Designing a nanobody against the interleukin-36 receptor antagonist

Target, interleukin-36 receptor antagonist protein: MVLSGALCFRMKDSALKVLYLHNNQLLAGGLHAGKVIKGEEISVVPNRWLDASLSPVILGVQGGSQCLSCGVGQEPTLTLEPVNIMELYLGAKESKSFTFYRRDMGLTSSFESAAYPGWFLCTVPEADQPVRLTQLPENGGWNAPITDFYFQQCD

Starting nanobody, numbered sequentially along the chain: EVQLVESGGGLVQPGGSLTLSCAASGSISSFQSMAWYRQAPGKKRELVAEIFRDGSIYYMDSVKGRFTISRDNAKNSVYLQMNSLRAEDTAVYYCAAIRVAPGGIYIFHWGQGTLVTVSS

The two are predicted to dock like this:
Amino acid sequence: MVLSGALCFRMKDSALKVLYLHNNQLLAGGLHAGKVIKGEEISVVPNRWLDASLSPVILGVQGGSQCLSCGVGQEPTLTLEPVNIMELYLGAKESKSFTFYRRDMGLTSSFESAAYPGWFLCTVPEADQPVRLTQLPENGGWNAPITDFYFQQCD
Amino acid sequence: EVQLVESGGGLVQPGGSLTLSCAASGSISSFQSMAWYRQAPGKKRELVAEIFRDGSIYYMDSVKGRFTISRDNAKNSVYLQMNSLRAEDTAVYYCAAIRVAPGGIYIFHWGQGTLVTVSS
């Protein structure tokens, strides 16, 4: 069921690894022979409390029943929190830990944590690893985390 | 470019009623939602009510049971019926239209605002 007011997207990193949900973790799948990985339907709403010019969005999985969050710790970590995305959309607070600034660069987008500036949603080159957060290095090597995503509206 | 023009604001006594109107220069049926926001001096703009394309409706807690949002797609208009007005409802009220552009980008269109003053 698509939530009222939320958009539906599927995500792939720039290496075409499809984002999917497994054991309550969001993973990036490889291009493996023999099986088509069905991507997770990502629910998307804007954060209406933050500066709209920065494209602040909240991302949900499982029909928006869990939301991507930048959890606290020694370093920010990506977690899935059991919060309904529409409650965050309609709520009267900034919800920065649930918010990413979406920046479009041609055909791909990056997602910077609103709560932790300089930290980006990323995947690693190895397939079927969790989506996580990273700081962008000045000169990324061939093995650098992937922070660019194809972000395709469902249908 | 869609223009939104609010009307119907004014001075009203506590317990009174007002109807705000928002006329759009183009079709509103293509927008993801239409909303009313308000902003009192020195305070953050806050969402008052929102009506989504599928007809579902949201109200902030303090206005539930007193305010009613509605729309008329044929007239490209959205309304806010405000009953049982209180001093704390005094604010500039803004109409907003939320559209989704290609690529899934949310775009907000704002009106100029209409002042509602609730005072004895």

Binding has not been measured; every structure and outcome here is a computed prediction.

1. What is the impact of E50D, D54S, S56D and G104R on binding strength? Predicted binding strength decreases, so the starting nanobody remains the working design. Its E50, in CDR2, forms a salt bridge with target R48 and a hydrogen bond with target Y89. D54 and S56 hydrogen-bond to target S4, and the backbone of G104, in CDR3, to target R102. The variant cannot be placed reliably, though a shorter acid at position 50 may struggle to reach both partners.

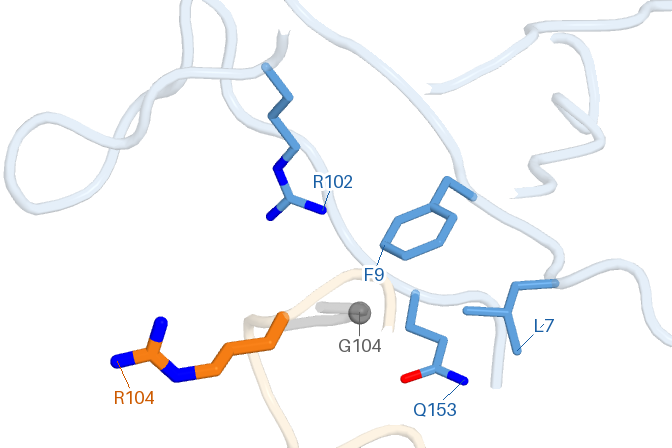
G104R overlaid on the earlier pose, with the old residue gray, the new one orange, and target L7, F9, R102 and Q153 blue. These views use one predicted model apiece and draw its polar contacts as dashes; only those that persist from model to model count as bonds in the text.

2. Does the variant with D54Y, G104D, Y106L and F108M bind more tightly than the working design? No, it is predicted to bind far less tightly, with no dependable pose. In the working design's CDR3, Y106 rests against target L7, V45 and P46, and F108 against target P46 and R48. Removing both rings plausibly weakens this packing, although the other two mutations may contribute.

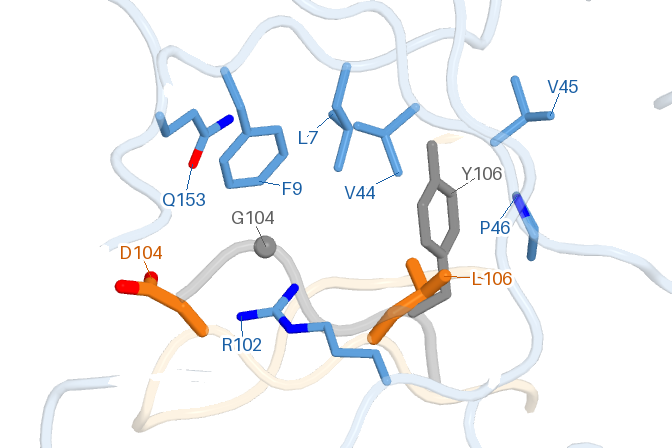
Y106L and G104D overlaid on the earlier pose, near target L7, V45, P46 and R102.

3. Does the variant with F52W, A101L and Y106F show enhanced affinity? Yes, predicted affinity is greatly enhanced, and this becomes the working design. In CDR2, the larger W52 keeps target G5 and Y89 and also reaches S4 and L90. F106 gives up the tyrosine's hydrogen bonds to the target backbone at G5 and V44, but adds packing against target V44 and V57, suggesting that this site suits a nonpolar ring. Position 101 makes no lasting contact either way. No mutation can be credited alone.

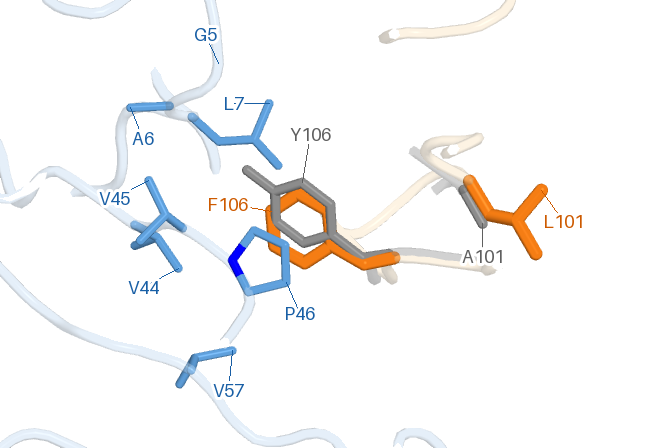
Y106F and A101L, with target L7, V44, V45, P46 and V57.

4. What is the verdict on S33R, E50D, Y58W and G104N? Strongly detrimental, by prediction. In the working design, S33 in CDR1 grazes target Y89, and Y58 in CDR2 lies against target L90. Bulkier residues might crowd that helix, while the bonds made by E50 and G104 are also at risk. Without a reliable pose, the cause stays open.

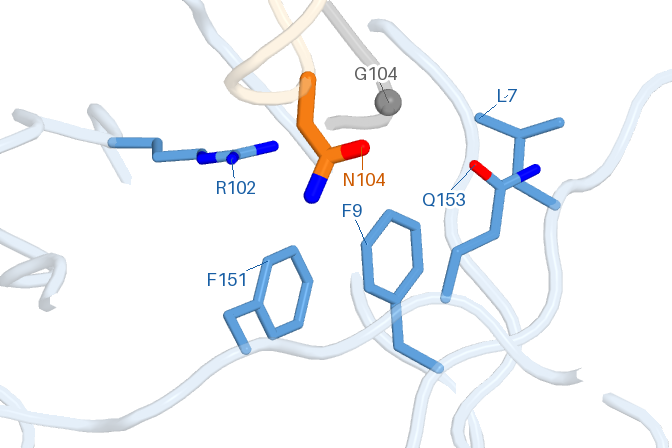
G104N overlaid on the earlier pose, near target L7, F9 and R102.

5. How do S33N, G103I, I105L and F108Y affect binding strength? Computed binding strength decreases. I103 keeps its backbone bond to target R102 and adds packing there, while positions 33 and 105 stay peripheral. However, Y108 only brushes target P46, R48 and A52, where phenylalanine sits snugly. The nanobody shifts, and target R48 loses both its salt bridge to E50 and its hydrogen bond to framework Y37. New contacts elsewhere apparently do not compensate.

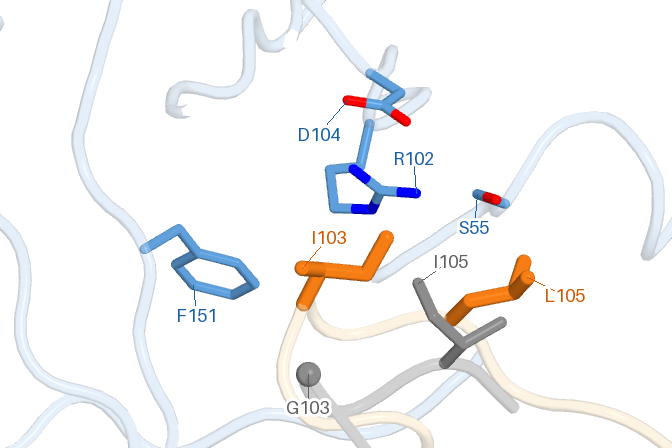
G103I and I105L, with target S55, R102 and D104.

6. Does the variant with E50A, I105L and F108L bind more tightly? No, far less tightly in the prediction, and its placement is uncertain. Alanine cannot supply the charge that pairs with target R48, and leucine replaces the ring covering target P46, R48 and A52. Two supports around the same arginine probably weaken together.

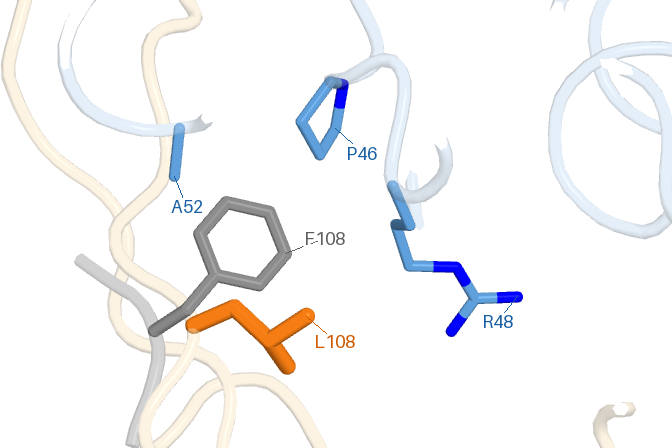
F108L overlaid on the earlier pose, near target P46, R48 and A52.

7. Do W52D and G103M enhance affinity over the working design? No, modelled affinity is greatly diminished, and no convincing pose emerges. Aspartate puts a small charged group where tryptophan spans target S4, G5, Y89 and L90. That seems the likelier cause, since position 103 bonds to target R102 through its backbone, but the two effects are not separated.

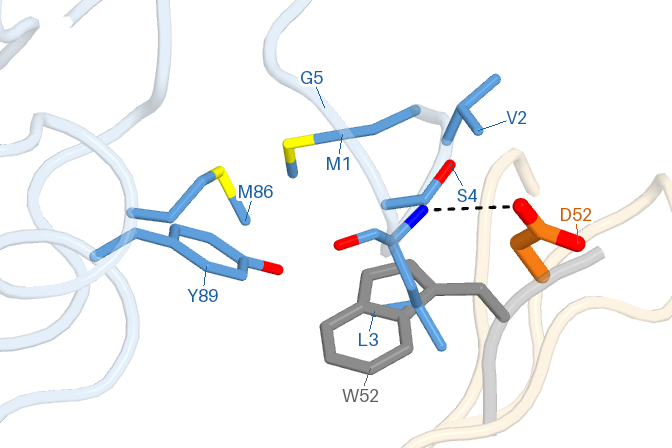
W52D, with target S4, G5, M86 and Y89.

8. What is the verdict on Q32T, E50Q, W52H and S56N? They are predicted to be strongly detrimental. Q32 in CDR1 has little contact to lose, whereas S56 hydrogen-bonds to target S4. The variant's pose is unresolved, but chemistry suggests two costs: neutral Q50 cannot form a salt bridge with target R48, and H52 offers less surface to target Y89 and L90.

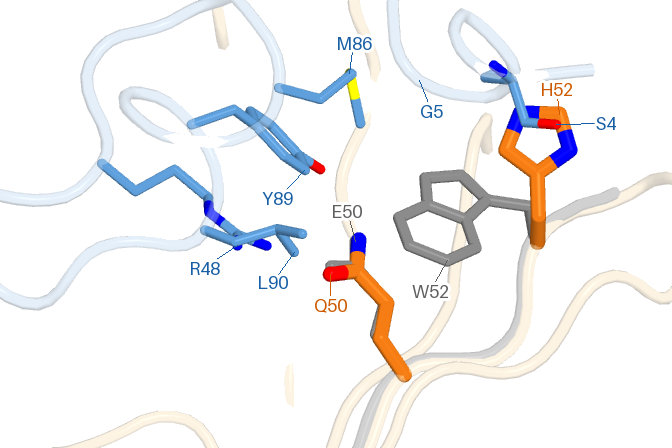
W52H and E50Q overlaid on the earlier pose, near target R48, Y89 and L90.

9. What is the impact of S56G and R99S on binding strength? Predicted binding strength increases, and both mutations join the working design. G56 gives up the hydrogen bond to target S4, but D54 now packs against that serine and W52 reaches target M86. Glycine may let CDR2 settle closer. Position 99 has no persistent contact before or after, so any contribution from it is unexplained.

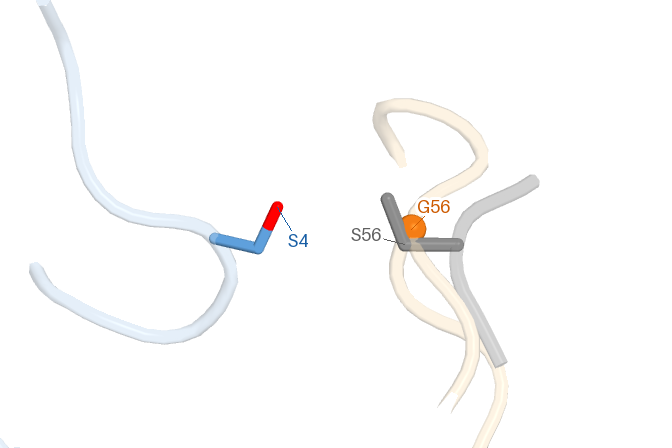
S56G, with target S4.

10. Does the variant with F31L, Q32H, M34V and I107K bind more tightly? Yes, it is predicted to bind more tightly, and all four mutations carry forward. Where Q32 only skims target G5, A6 and L7, H32 packs against G5 and hydrogen-bonds to its backbone, which a glycine leaves accessible. Framework L47 also gains contact with target R48. The other three positions make no steady contact, so histidine is the most visible explanation, though it is not tested alone.

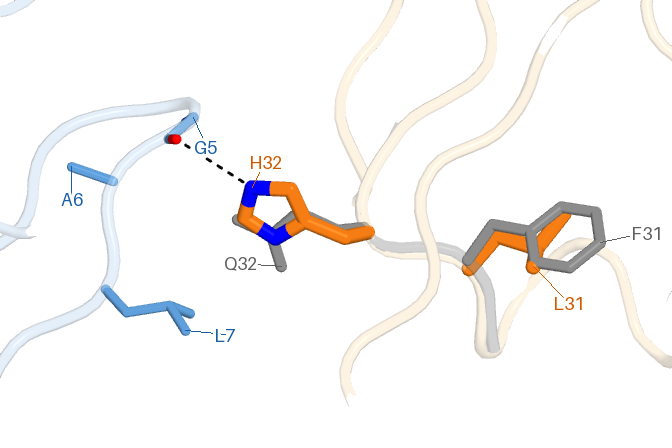
Q32H and F31L, with target G5, A6 and L7.

11. Does the variant with E50M, G56Y and F106L show enhanced affinity? No, expected affinity is sharply diminished, with no trustworthy pose. Methionine cannot pair with the charge of target R48, tyrosine adds bulk beside target S4, and leucine may underfill the site lined by target L7, V44, V45, P46 and V57. Any of these could contribute.

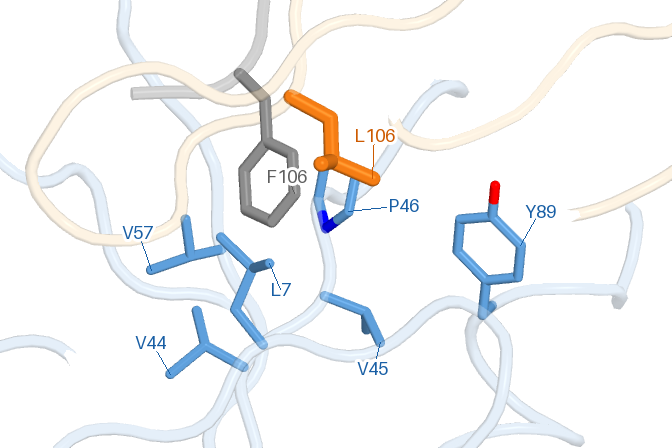
F106L overlaid on the earlier pose, near target L7, V44, V45, P46 and V57.

12. What is the verdict on W52S, G104E and F108Y? Strongly detrimental, as computed, and the variant cannot be placed with confidence. Serine is presumably too small to replace tryptophan across target M86, Y89 and L90. The other mutations add a charged side chain near target R102 and a hydroxyl near target P46, which may compound the loss.

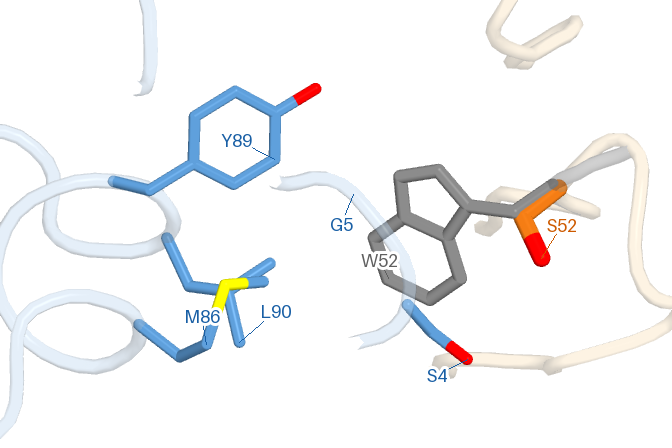
W52S overlaid on the earlier pose, near target G5, M86, Y89 and L90.

13. How do G104A and F108I affect binding strength? Modelled binding strength decreases. A104 gains packing against target F9 but loses the backbone bond to target R102, suggesting that even a methyl group disturbs this part of the loop. I108 retains target R48 but no longer covers P46 or A52, and framework L47 loses its contact with that arginine.

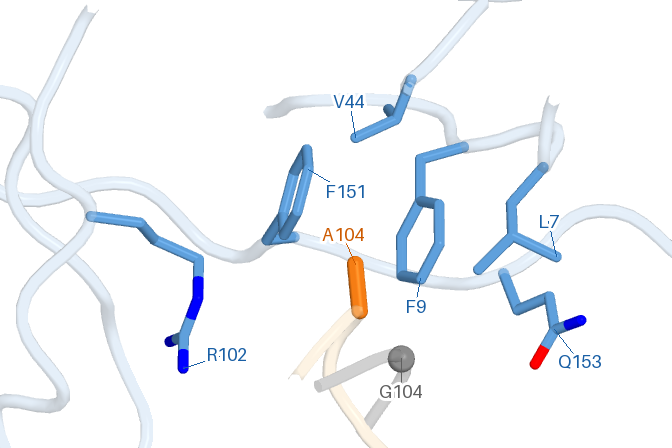
G104A, with target L7, F9 and R102.

14. Does the variant with I28T and H32N bind more tightly? No, it is expected to bind less tightly. N32 merely grazes target G5, losing the histidine's packing and its hydrogen bond to the target backbone. Position 28 makes no steady contact in either form, so the loss more likely arises at position 32. Elsewhere, I98 gains packing against target Y89 while L47 loses target R48.

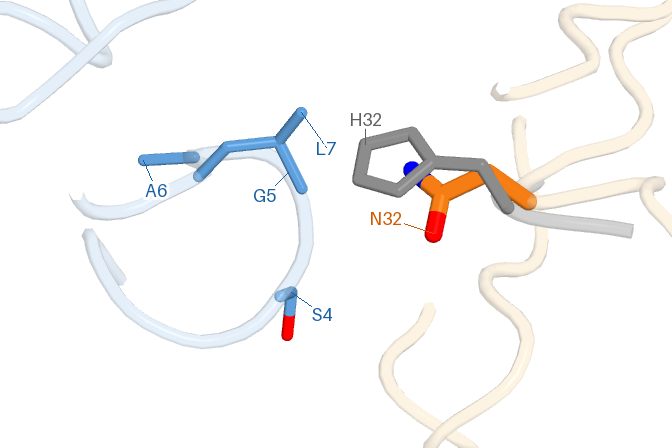
H32N, with target S4, G5, A6 and L7.

15. Do D54N, G56S, I98L and F106R enhance affinity? No, predicted affinity is greatly diminished, and the pose is uncertain. Arginine would bring a charge among target L7, V44, V45, P46 and V57, probably a costly place to bury it. The mutations at 54 and 56 beside target S4, and at 98 near target P46 and Y89, may also matter.

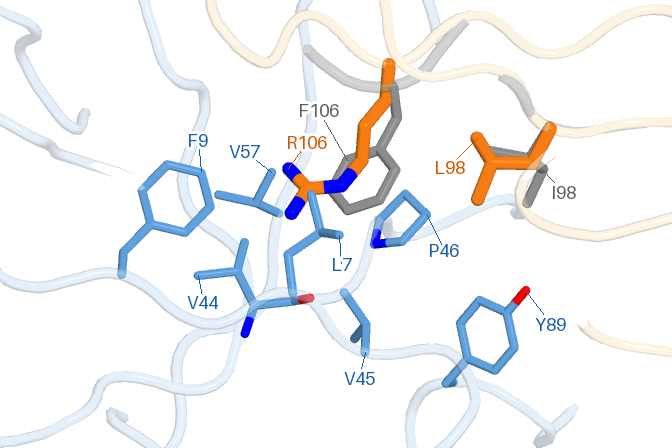
F106R and I98L overlaid on the earlier pose, near target L7, V44, P46, V57 and Y89.

The best design overall comes from trial 10 and is predicted to bind far better than the start, with a confidently modelled interface. It carries F31L, Q32H, M34V, F52W, S56G, R99S, A101L, Y106F and I107K.

Final nanobody: EVQLVESGGGLVQPGGSLTLSCAASGSISSLHSVAWYRQAPGKKRELVAEIWRDGGIYYMDSVKGRFTISRDNAKNSVYLQMNSLRAEDTAVYYCAAISVLPGGIFKFHWGQGTLVTVSS

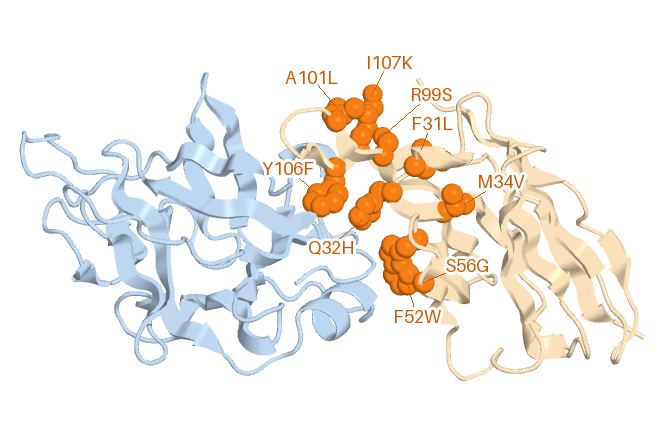
The final complex, with the target pale blue, the nanobody pale orange, and side chains that differ from the start as orange spheres.

Against this target, the predictions favor three aromatic anchors on the nanobody. W52 spans target S4, G5 and the helix bearing M86, Y89 and L90. F106 fills the nonpolar site around target L7, V44 and V57, and F108 covers target P46, R48 and A52. Nanobody Y58 and V100 add packing against target L90 and L7, respectively.

Among polar contacts, they favor glutamate at 50 for target R48 and Y89, supported by framework Y37 and L47 at the arginine, along with H32 for the backbone of target G5 and D54 for target S4. Glycines at 103 and 104 suit the backbone bonds to target R102, and glycine also appears to suit position 56.

The predictions argue against shortening or neutralizing E50, shrinking W52, replacing either phenylalanine anchor, swapping H32 for asparagine, or adding a side chain at 104. Because every trial combines mutations, these preferences for single positions remain inferences.